User: The target is a bacterial DUF222 domain-containing protein: MNETLRDELLEMARRDRTVRAELVASGELFGGYESRMALVHERNARGLRRIIESIGWPGADVVGADGAEAAWIVLQHAIGEPDLLRRALPLLQAAARDGRASPGHAAMLEDRIRFFEGRPQRYGTQFDWDADGNLSPGDVEDPQGLDERRRAVGLPPLADQMEEARSRAASEGEQPPPDHKAYARARDEWAASVGWRAD

The starting design is an 82-residue minibinder: SAYDPLFDAFDAFMAREMRAAGFAELTRSEADRLIARFARQYLARPDNRIRLDVDELARELEGYAAFMRRLGFRFQDRPDPQ

This is the structural model for those sequences.
């Protein structure tokens, strides 16, 4: 156990939670991906990159289950750092195979990379607005085998997770974009600007 | 790309307007007026490279704003740890 690295990771996740909660309470988060939130994610990403360069994936054997979860949260939120997520994926997958990290976290990370790269997902874990104004995973590899793949990594059936996601969005007032084509272009342009896709 | 400086300028504009309003939630009508005002101002800039008219740019910015809210709401929420 490395208590110093564990405490550092927990503090990163705490700052992430705190800044997000402040922006929600003030209404600032509803104005978009606010710069203070992005700054926290970028600072955390730099810290996590340093840890990974030093010891590889900070698994539960080194930083505890809570430290490993914190590292996962920091990684998932480092969406402006595609190279970090791409480099971390094989490390997280190896840690998951060794029982040092969650197989579900590894599955979600793979899907997030694929989603931002514009590739079909493997587990259907990333939801976004479709052209009909519904939250859906979009294209998924081998749809017939999807729920078996999800079960193997500890995820609930897709239909259950999709219903939960749609219900939560409705209860929190999240609405589909009025012009889906403009929304999709903005997503593609943002993804290209941060390095998820070629221009 | 021409969209990088556009989105940076829009984000800064919206942050200033939200701060001036005390971060009160905007009505749809208020948000639409701000977006249209920004679009007119941006297209008049001497360094502008966007070839859309005001209404087209406003629709693109509405899409961008919706995507940025999606990023803030869900992609930056805590996912189920499973």
């Amino acid at each position: 156990m490395n208590e110093t690295l564990r405490d550092e990771l927990l503090e990163m996740a705490r700052r992430d939670r705190t800044v997000r909660a402040e922006l929600v309470a003030s209404g600032e988060l509803f104005g978009g991906y606010e710069s203070r939130m992005a700054l926290v994610h970028e600072r955390n990403a730099r810290g996590l990159r340093r840890i990974i360069e030093s010891i590889g994936w900070p698994g539960a054997d080194v930083v505890g289950a809570d430290g490993a979860e914190a590292a996962w949260i920091v990684l998932q939120h480092a969406i402006g750092e595609p190279d970090l997520l791409r480099r971390a994926l094989p490390l997280l997958q190896a840690a998951a195979r060794d029982g040092r990290a969650s197989p579900g976290h590894a599955a979600m990370l793979e899907d997030r990379i694929r989603f931002f790269e514009g590739r079909p997902q493997r587990y259907g874990t990333q939801f976004d607005w479709d052209a009909d104004g519904n939250l859906s995973p979009g294209d998924v590899e081998d749809p017939q085998g999807l729920d078996e793949r999800r079960r193997a990594v500890g995820l609930p059936p897709l239909a259950d997770q999709m219903e939960e996601a749609r219900s939560r969005a409705a209860s929190e007032g999240e609405q589909p974009p009025p012009d889906h084509k403009a929304y999709a272009r903005a997503r593609d342009e943002w993804a290209a600007s941060v390095g998820w896709r070629a221009d | 790309s021409a969209y990088d400086p556009l989105f940076d300028a829009f984000d800064a504009f919206m942050a200033r307007e939200m701060r001036a309003a005390g971060f009160a939630e905007l009505t749809r009508s208020e948000a639409d007026r701000l977006i249209a005002r920004f679009a007119r101002q941006y297209l008049a800039r001497p360094d502008n490279r966007i070839r859309l008219d005001v209404d087209e740019l406003a629709r693109e910015l509405e899409g961008y704003a919706a995507f940025m809210r999606r990023l803030g709401f869900r992609f930056q929420d805590r996912p189920d740890p499973q």

Where do they meet?

Model: The binder's third helix lies against target Tyr183, Ala186, Arg187 and Trp190, near the charged Arg185 and Glu189. The end of that helix and the following loop reach target Phe30, Tyr33, Phe115 and Phe116. All structures and effects on binding here come from computation, not experiment.

User: What does M68N do?

Model: Binder Met68 rests against target Gly32 and Tyr33, with a backbone hydrogen bond to the latter. The design ranks far lower, and no reliable pose emerges. Asparagine is probably too short and polar to replace methionine against that ring.

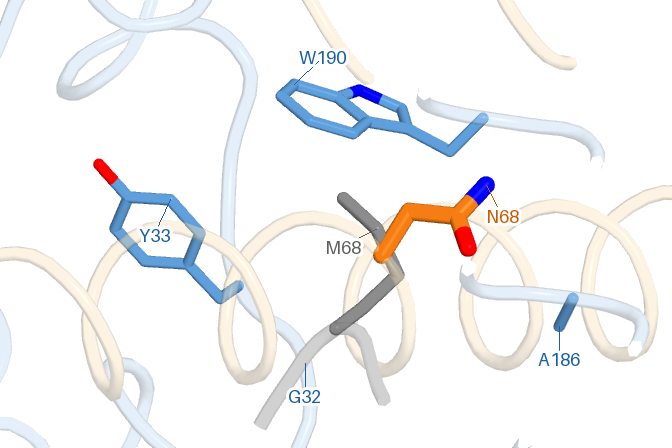
M68N near target Gly32, Tyr33 and Trp190, with the old side chain gray, the new one orange and target residues blue. Each close-up shows one of several predicted models, with close polar atoms joined by dashes; some don't hold up in repeat predictions, and the text doesn't count them.

User: And F23T?

Model: Phe23, in a binder loop, touches target Glu28. Predicted binding is essentially unchanged, so the parent sequence stays. Threonine makes no lasting contact, suggesting that the ring contributes little.

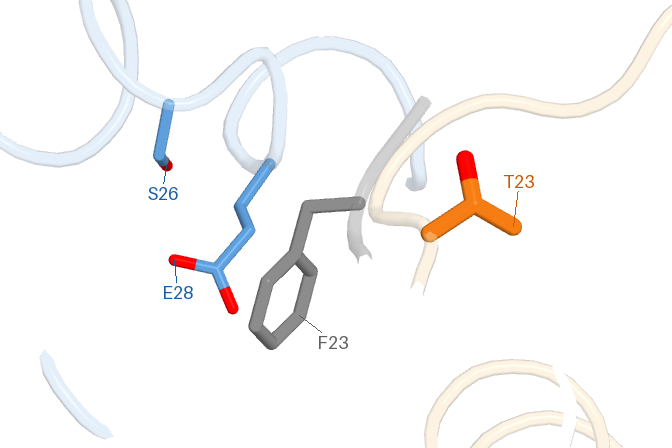
F23T beside target Ser26 and Glu28.

User: What about F23K, Y64V and P81H together?

Model: Binder Phe23 meets target Glu28, Tyr64 in the third helix meets target Ala186, and Pro81 in the tail has no steady partner. This design is predicted to bind worse. Val64 still reaches Ala186, while Lys23 and His81 hold no contact. Losing tyrosine's bulk may be responsible, though that change is not isolated.

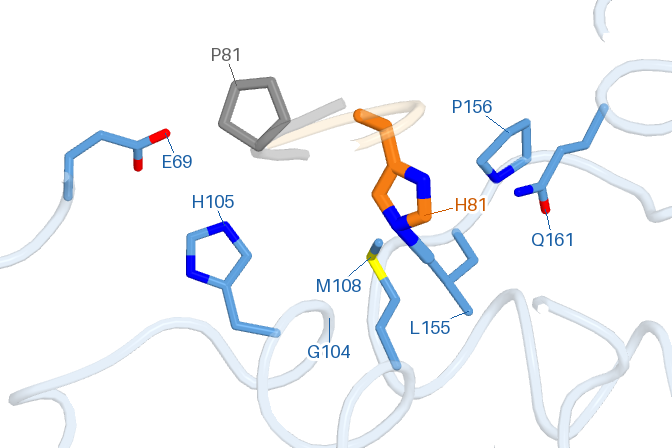
P81H with target Gly104, His105 and Met108.

User: How do G63I, F75D and Q82N fare?

Model: Binder Gly63 grazes target Ala182, Tyr183 and Ala186; loop residue Phe75 lies against target Arg112, Phe115 and Phe116; the terminal Gln82 is free. A much weaker binder is expected, with no dependable pose. Isoleucine may crowd the facing helix, and aspartate would put charge against aromatic rings.

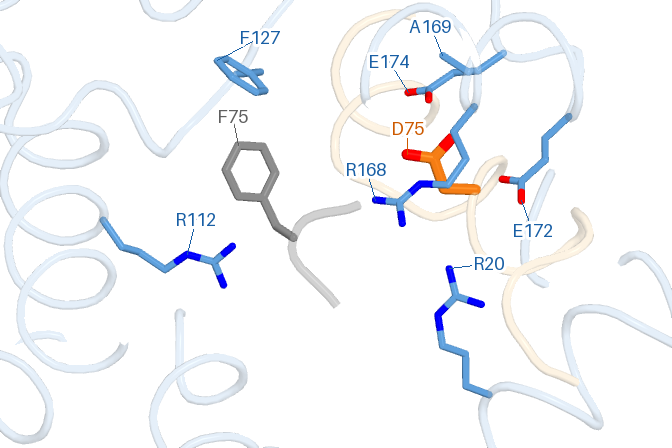
F75D laid onto the parent's pose, near target Arg112, Phe127 and Glu172.

User: What happens with R59P, G72P and R74W?

Model: Binder Arg59 skims target Asp179 and Ala182. In the binder loop, Gly72 hydrogen-bonds through its backbone to target Arg20, and Arg74 forms salt bridges with target Glu172 and Glu174. The combination ranks lower. In a shifted pose, Pro72 adds target Leu29 and Trp74 reaches target Phe115 and Phe116, but binder Leu71 leaves Phe116 and Trp190. Proline lacks the backbone NH a helix uses, so Pro59 is a plausible cause.

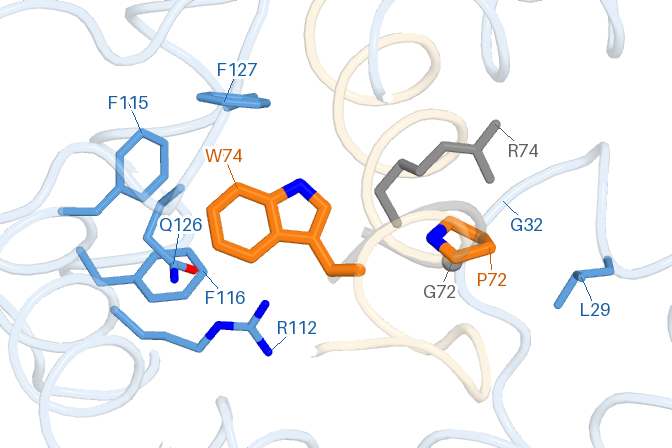
R74W and G72P among target Leu29, Arg112, Phe115 and Phe116.

User: And D4R, F23K and R74H?

Model: Asp4, in the binder's first helix, brushes target Ser193, and Phe23 touches target Glu28. Binder Arg74 has its salt bridges but also sits near the positive target Arg20 and Arg168. These changes are expected to enhance affinity, and the design becomes the parent sequence. Arg4 pairs with target Glu189, His74 hydrogen-bonds to the backbone of target Phe127, and Lys23 stays free. Binder Arg59 also gains a salt bridge with target Asp179. Better charge matching may explain the gain, but no single change can be credited.

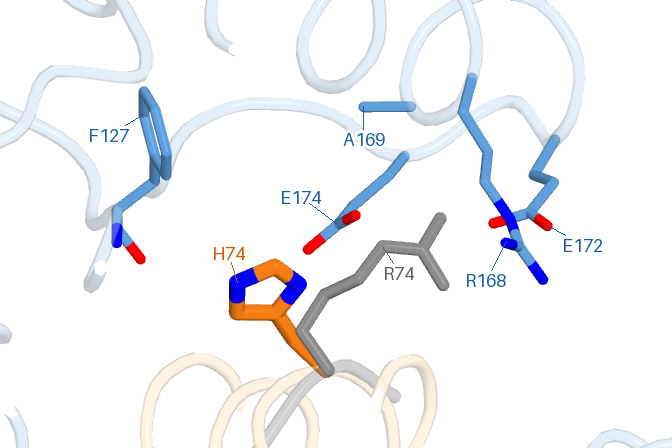
R74H near target Phe127, Arg168, Glu172 and Glu174.

User: What do E25T, R69L and L71A do?

Model: Binder Glu25, in a strand, lightly meets target Ser26 and Gly27. In the third helix, Arg69 touches target Leu29, and Leu71 nestles among target Tyr33, Ile79, Phe116 and Trp190. The design ranks about level and is not kept. The pose moves, with Thr25 and Leu69 against Leu29 and Ala71 scarcely reaching Ile79. New contacts may offset the lost ones.

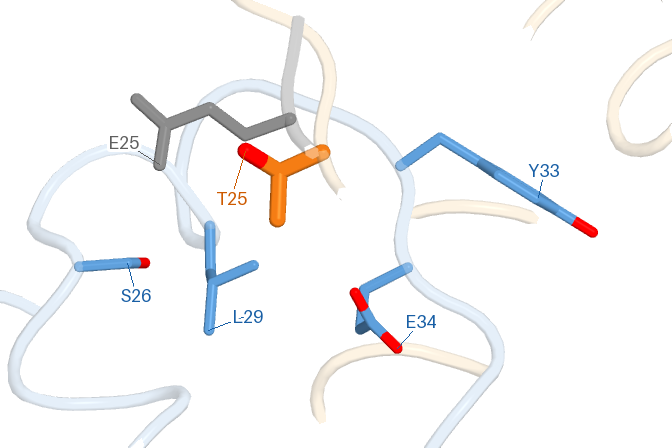
E25T near target Ser26 and Leu29, with the old binder laid onto the new pose.

User: How about M68R, F75Y and Q76V?

Model: Here binder Met68 touches target Glu34, Phe75 lies on target Arg112, Phe115 and Phe116, and binder Gln76 meets target His41 and His77. Expected affinity hardly moves, and the parent sequence stands. The binder resettles, with Arg68 hydrogen-bonding to target Tyr33, Tyr75 against target Arg20, Ile73 and His77, and Val76 on target Trp72. Arginine's length may let it serve where asparagine does not.

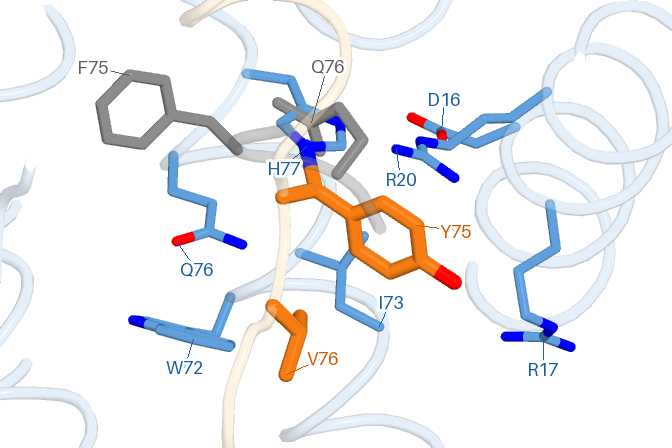
F75Y and Q76V near target Arg20, Trp72 and His77, with the old binder laid onto the new pose.

User: And L71K alone?

Model: Binder Leu71 occupies the hydrophobic patch of target Tyr33, Ile79, Phe116 and Trp190. The design is predicted to bind about as well and is set aside. Lysine keeps Ile79 and Trp190, probably through the hydrocarbon part of its side chain.

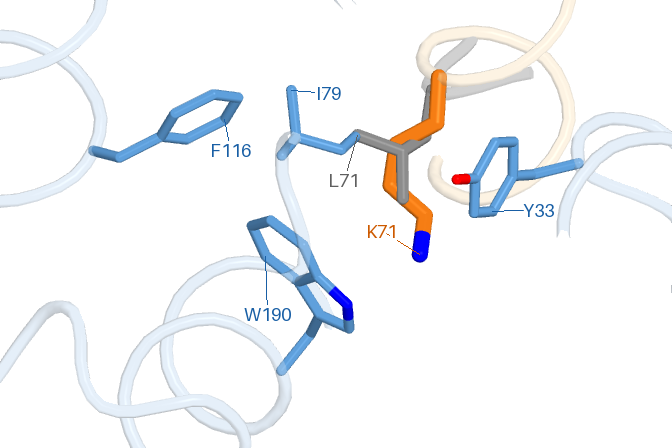
L71K among target Tyr33, Ile79, Phe116 and Trp190.

User: What does A65G do?

Model: Ala65, in the binder's third helix, touches target Phe30. The ranking is much the same, leaving the parent sequence in place. Glycine gives up that contact, which therefore seems dispensable.

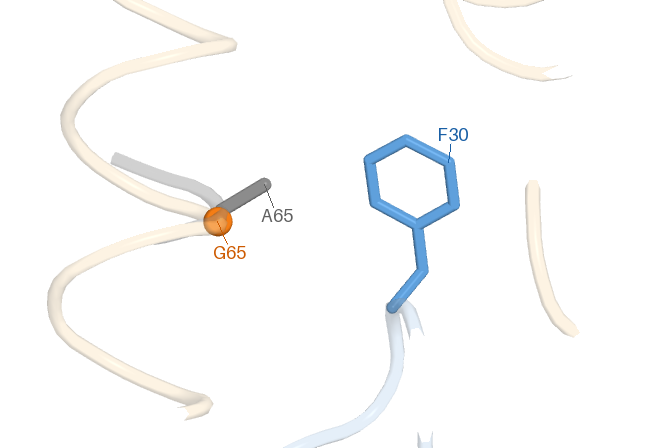
A65G beside target Phe30.

User: What about D11S, F67I and R69M?

Model: Binder Asp11 has no steady partner, Phe67 sits among target Tyr183, Ala186, Arg187 and Trp190, and Arg69 touches target Leu29. Together the changes are expected to reduce affinity. Ser11 grazes target Gly31 and Glu34, and Met69 keeps Leu29, but Ile67 loses Trp190. The smaller, branched side chain likely fills this aromatic site less well, although the other changes could contribute.

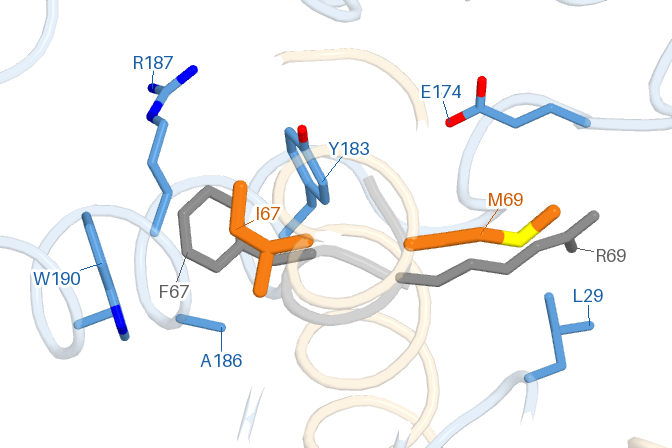
F67I and R69M with target Leu29, Tyr183 and Trp190.

User: How do R4E, F73H and R78G compare?

Model: Binder Arg4 pairs with target Glu189, the backbone of Phe73 bonds to target Arg20, and Arg78 skims target Gln76 and Arg168. No real difference in binding is predicted, and the changes are dropped. Glu4 keeps only target Ser193, His73 hydrogen-bonds to target Glu172, and Gly78 is free. Either the Arg4 salt bridge matters little or the new bond compensates.

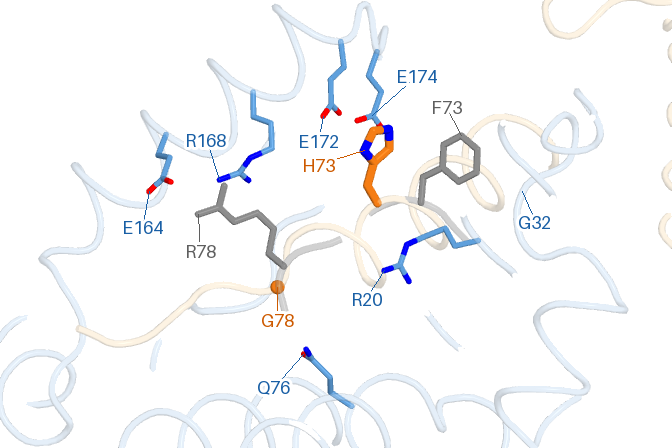
F73H and R78G near target Arg20, Arg168 and Glu172.

User: And A24I, E60H and A65P?

Model: Binder Ala24, in a loop, brushes target Ser26 and Glu28, Glu60 forms a salt bridge with target Arg185, and Ala65 touches target Phe30. This design is predicted to bind far worse. His60 lies against Arg185 and hydrogen-bonds to target Glu189, while Ile24 and Pro65 lack steady contacts. Since glycine at 65 loses Phe30 harmlessly, distortion of the helix by proline is a likelier explanation than that missing contact.

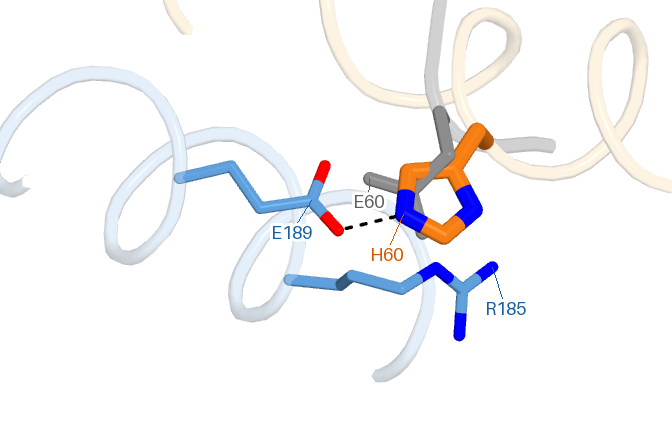
E60H near target Arg185 and Glu189, with the old binder laid onto the new pose.

User: What does F75Y do by itself?

Model: Binder Phe75 rests on target Arg112, Phe115 and Phe116. The design ranks alongside the parent sequence without replacing it. Tyrosine keeps those neighbours, and its backbone hydrogen bond switches from Arg112 to target His77. The hydroxyl appears to fit while adding little.

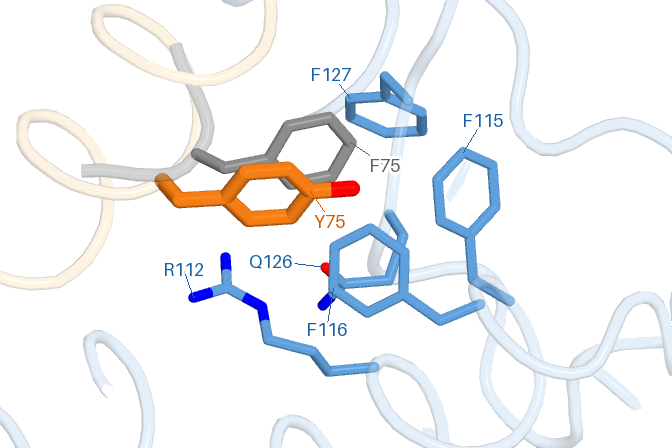
F75Y against target Arg112, Phe115 and Phe116.

User: And E60R?

Model: Glu60, in the binder's third helix, touches target Ala182 and pairs with target Arg185. The design is expected to be a stronger binder and becomes the parent sequence. Arg60 stretches along target Arg185 and Ala186 to form a salt bridge with Glu189. As the pose shifts, binder Tyr3 hydrogen-bonds to Glu189 and binder Phe7 reaches target Trp190. These gains apparently outweigh repulsion from Arg185.

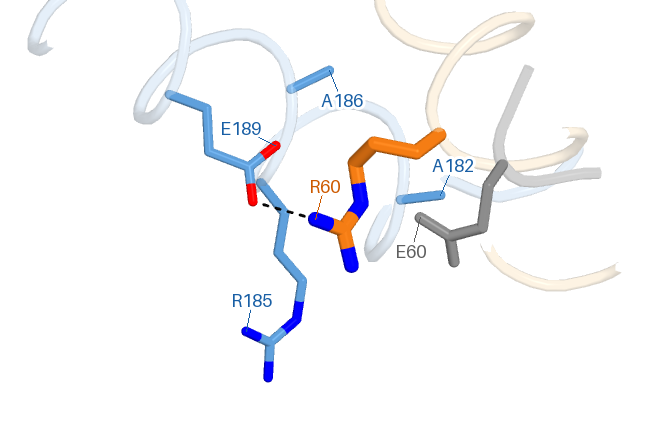
E60R with target Ala182, Arg185, Ala186 and Glu189.

User: What about F75H, Q76Y and P79I?

Model: Binder Phe75 now lies among target Tyr33, Met37, His41, His77 and Ile79. Binder Gln76 hydrogen-bonds to target Arg168, and Pro79 touches target Trp72. Predicted affinity is similar, so the parent sequence holds. In another shifted pose, His75 makes only glancing contacts, Tyr76 meets target Asp16, Arg20 and His77, and binder Ile79 meets target Gln161. This segment seems to have several comparable arrangements.

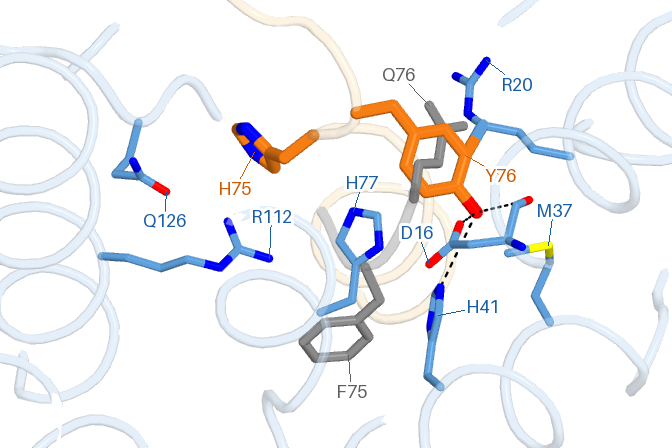
F75H and Q76Y near target Arg20, His41 and His77, with the old binder laid onto the new pose.

User: How does D77V fare?

Model: Asp77, in the binder's second strand, lies against target Arg17. The design ranks higher and becomes the parent sequence. Valine only grazes target Gly173 and Gln175, so its own contacts do not explain the result. The benefit may come from a shift in pose, which brings binder Asp11 onto target Gly32 and Tyr33 and binder Met14 onto target Gly31, while binder Phe75 leaves Tyr33, Met37 and His41.

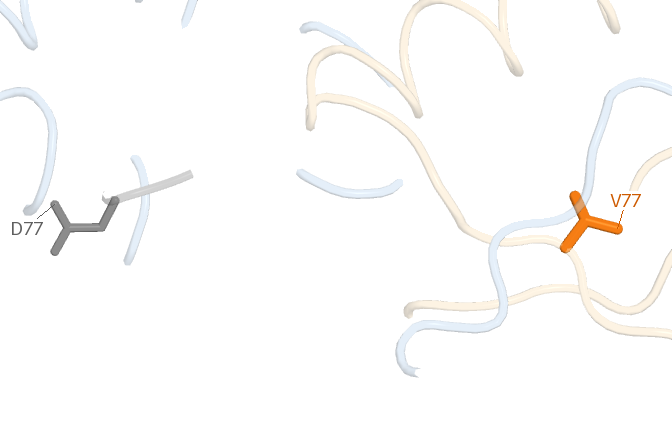
D77V, with the old binder laid onto the new pose and no target residue close enough to draw.

User: And R19Y, G63Y and F67K?

Model: Arg19, in the binder's first helix, pairs with target Glu28. Gly63 skims target Ala182, Tyr183 and Ala186, and Phe67 is surrounded by target Phe115, Phe116, Tyr183, Arg187 and Trp190. The changes are expected to reduce affinity sharply, and the binder cannot be placed with confidence. Lysine would bury charge among aromatic rings, tyrosine may not fit at 63, and the Glu28 salt bridge would go. Any of these could contribute.

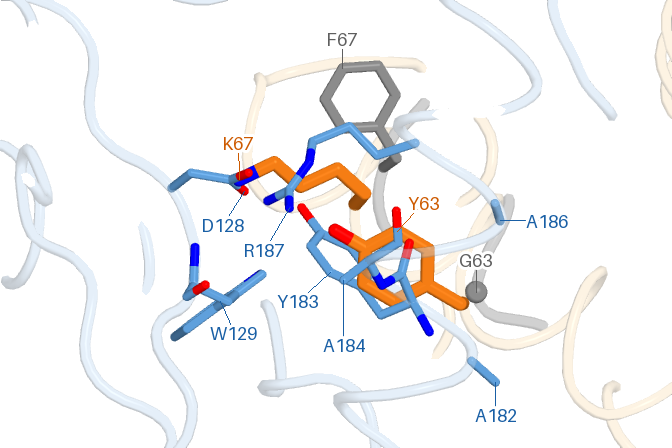
F67K and G63Y laid onto the parent's pose, near target Tyr183, Ala186 and Arg187.

User: Which design ranks highest overall?

Model: The one carrying D4R, F23K, E60R, R74H and D77V, which ranks far above the start and has a confidently predicted interface: SAYRPLFDAFDAFMAREMRAAGKAELTRSEADRLIARFARQYLARPDNRIRLDVDELARRLEGYAAFMRRLGFHFQVRPDPQ

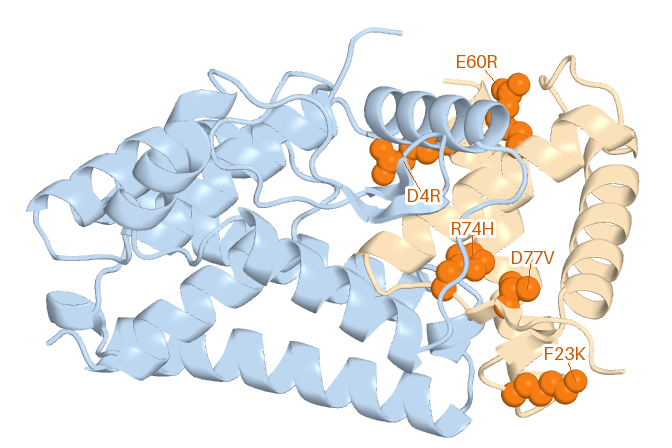
The whole final complex, with the target pale blue, the binder pale orange and side chains that differ from the start as orange spheres.

User: What does this target want from a binder?

Model: The predictions favor an unbroken third helix against the target's Ala182 to Trp190 stretch. On that binder helix they favor phenylalanine at 67 for the target's aromatic cluster, probably a large ring at 64 and glycine at 63, though these preferences rest on combined changes. Single changes support arginine at 60, reaching target Glu189, a long side chain such as methionine at 68, beside target Tyr33, and valine over aspartate at 77.

Around this core, the best model pairs binder Arg19, Arg59 and Arg70 with target Glu28, Asp179 and Glu174, respectively, and lays binder residues 73 to 75 along the backbone of target Phe30 to Tyr33. Binder positions 23 and 71 look tolerant, and 75 accepts tyrosine. The predictions disfavor asparagine at 68 and, less certainly, proline within the third helix, bulk at 63, a smaller or charged residue at 67, and aspartate at 75.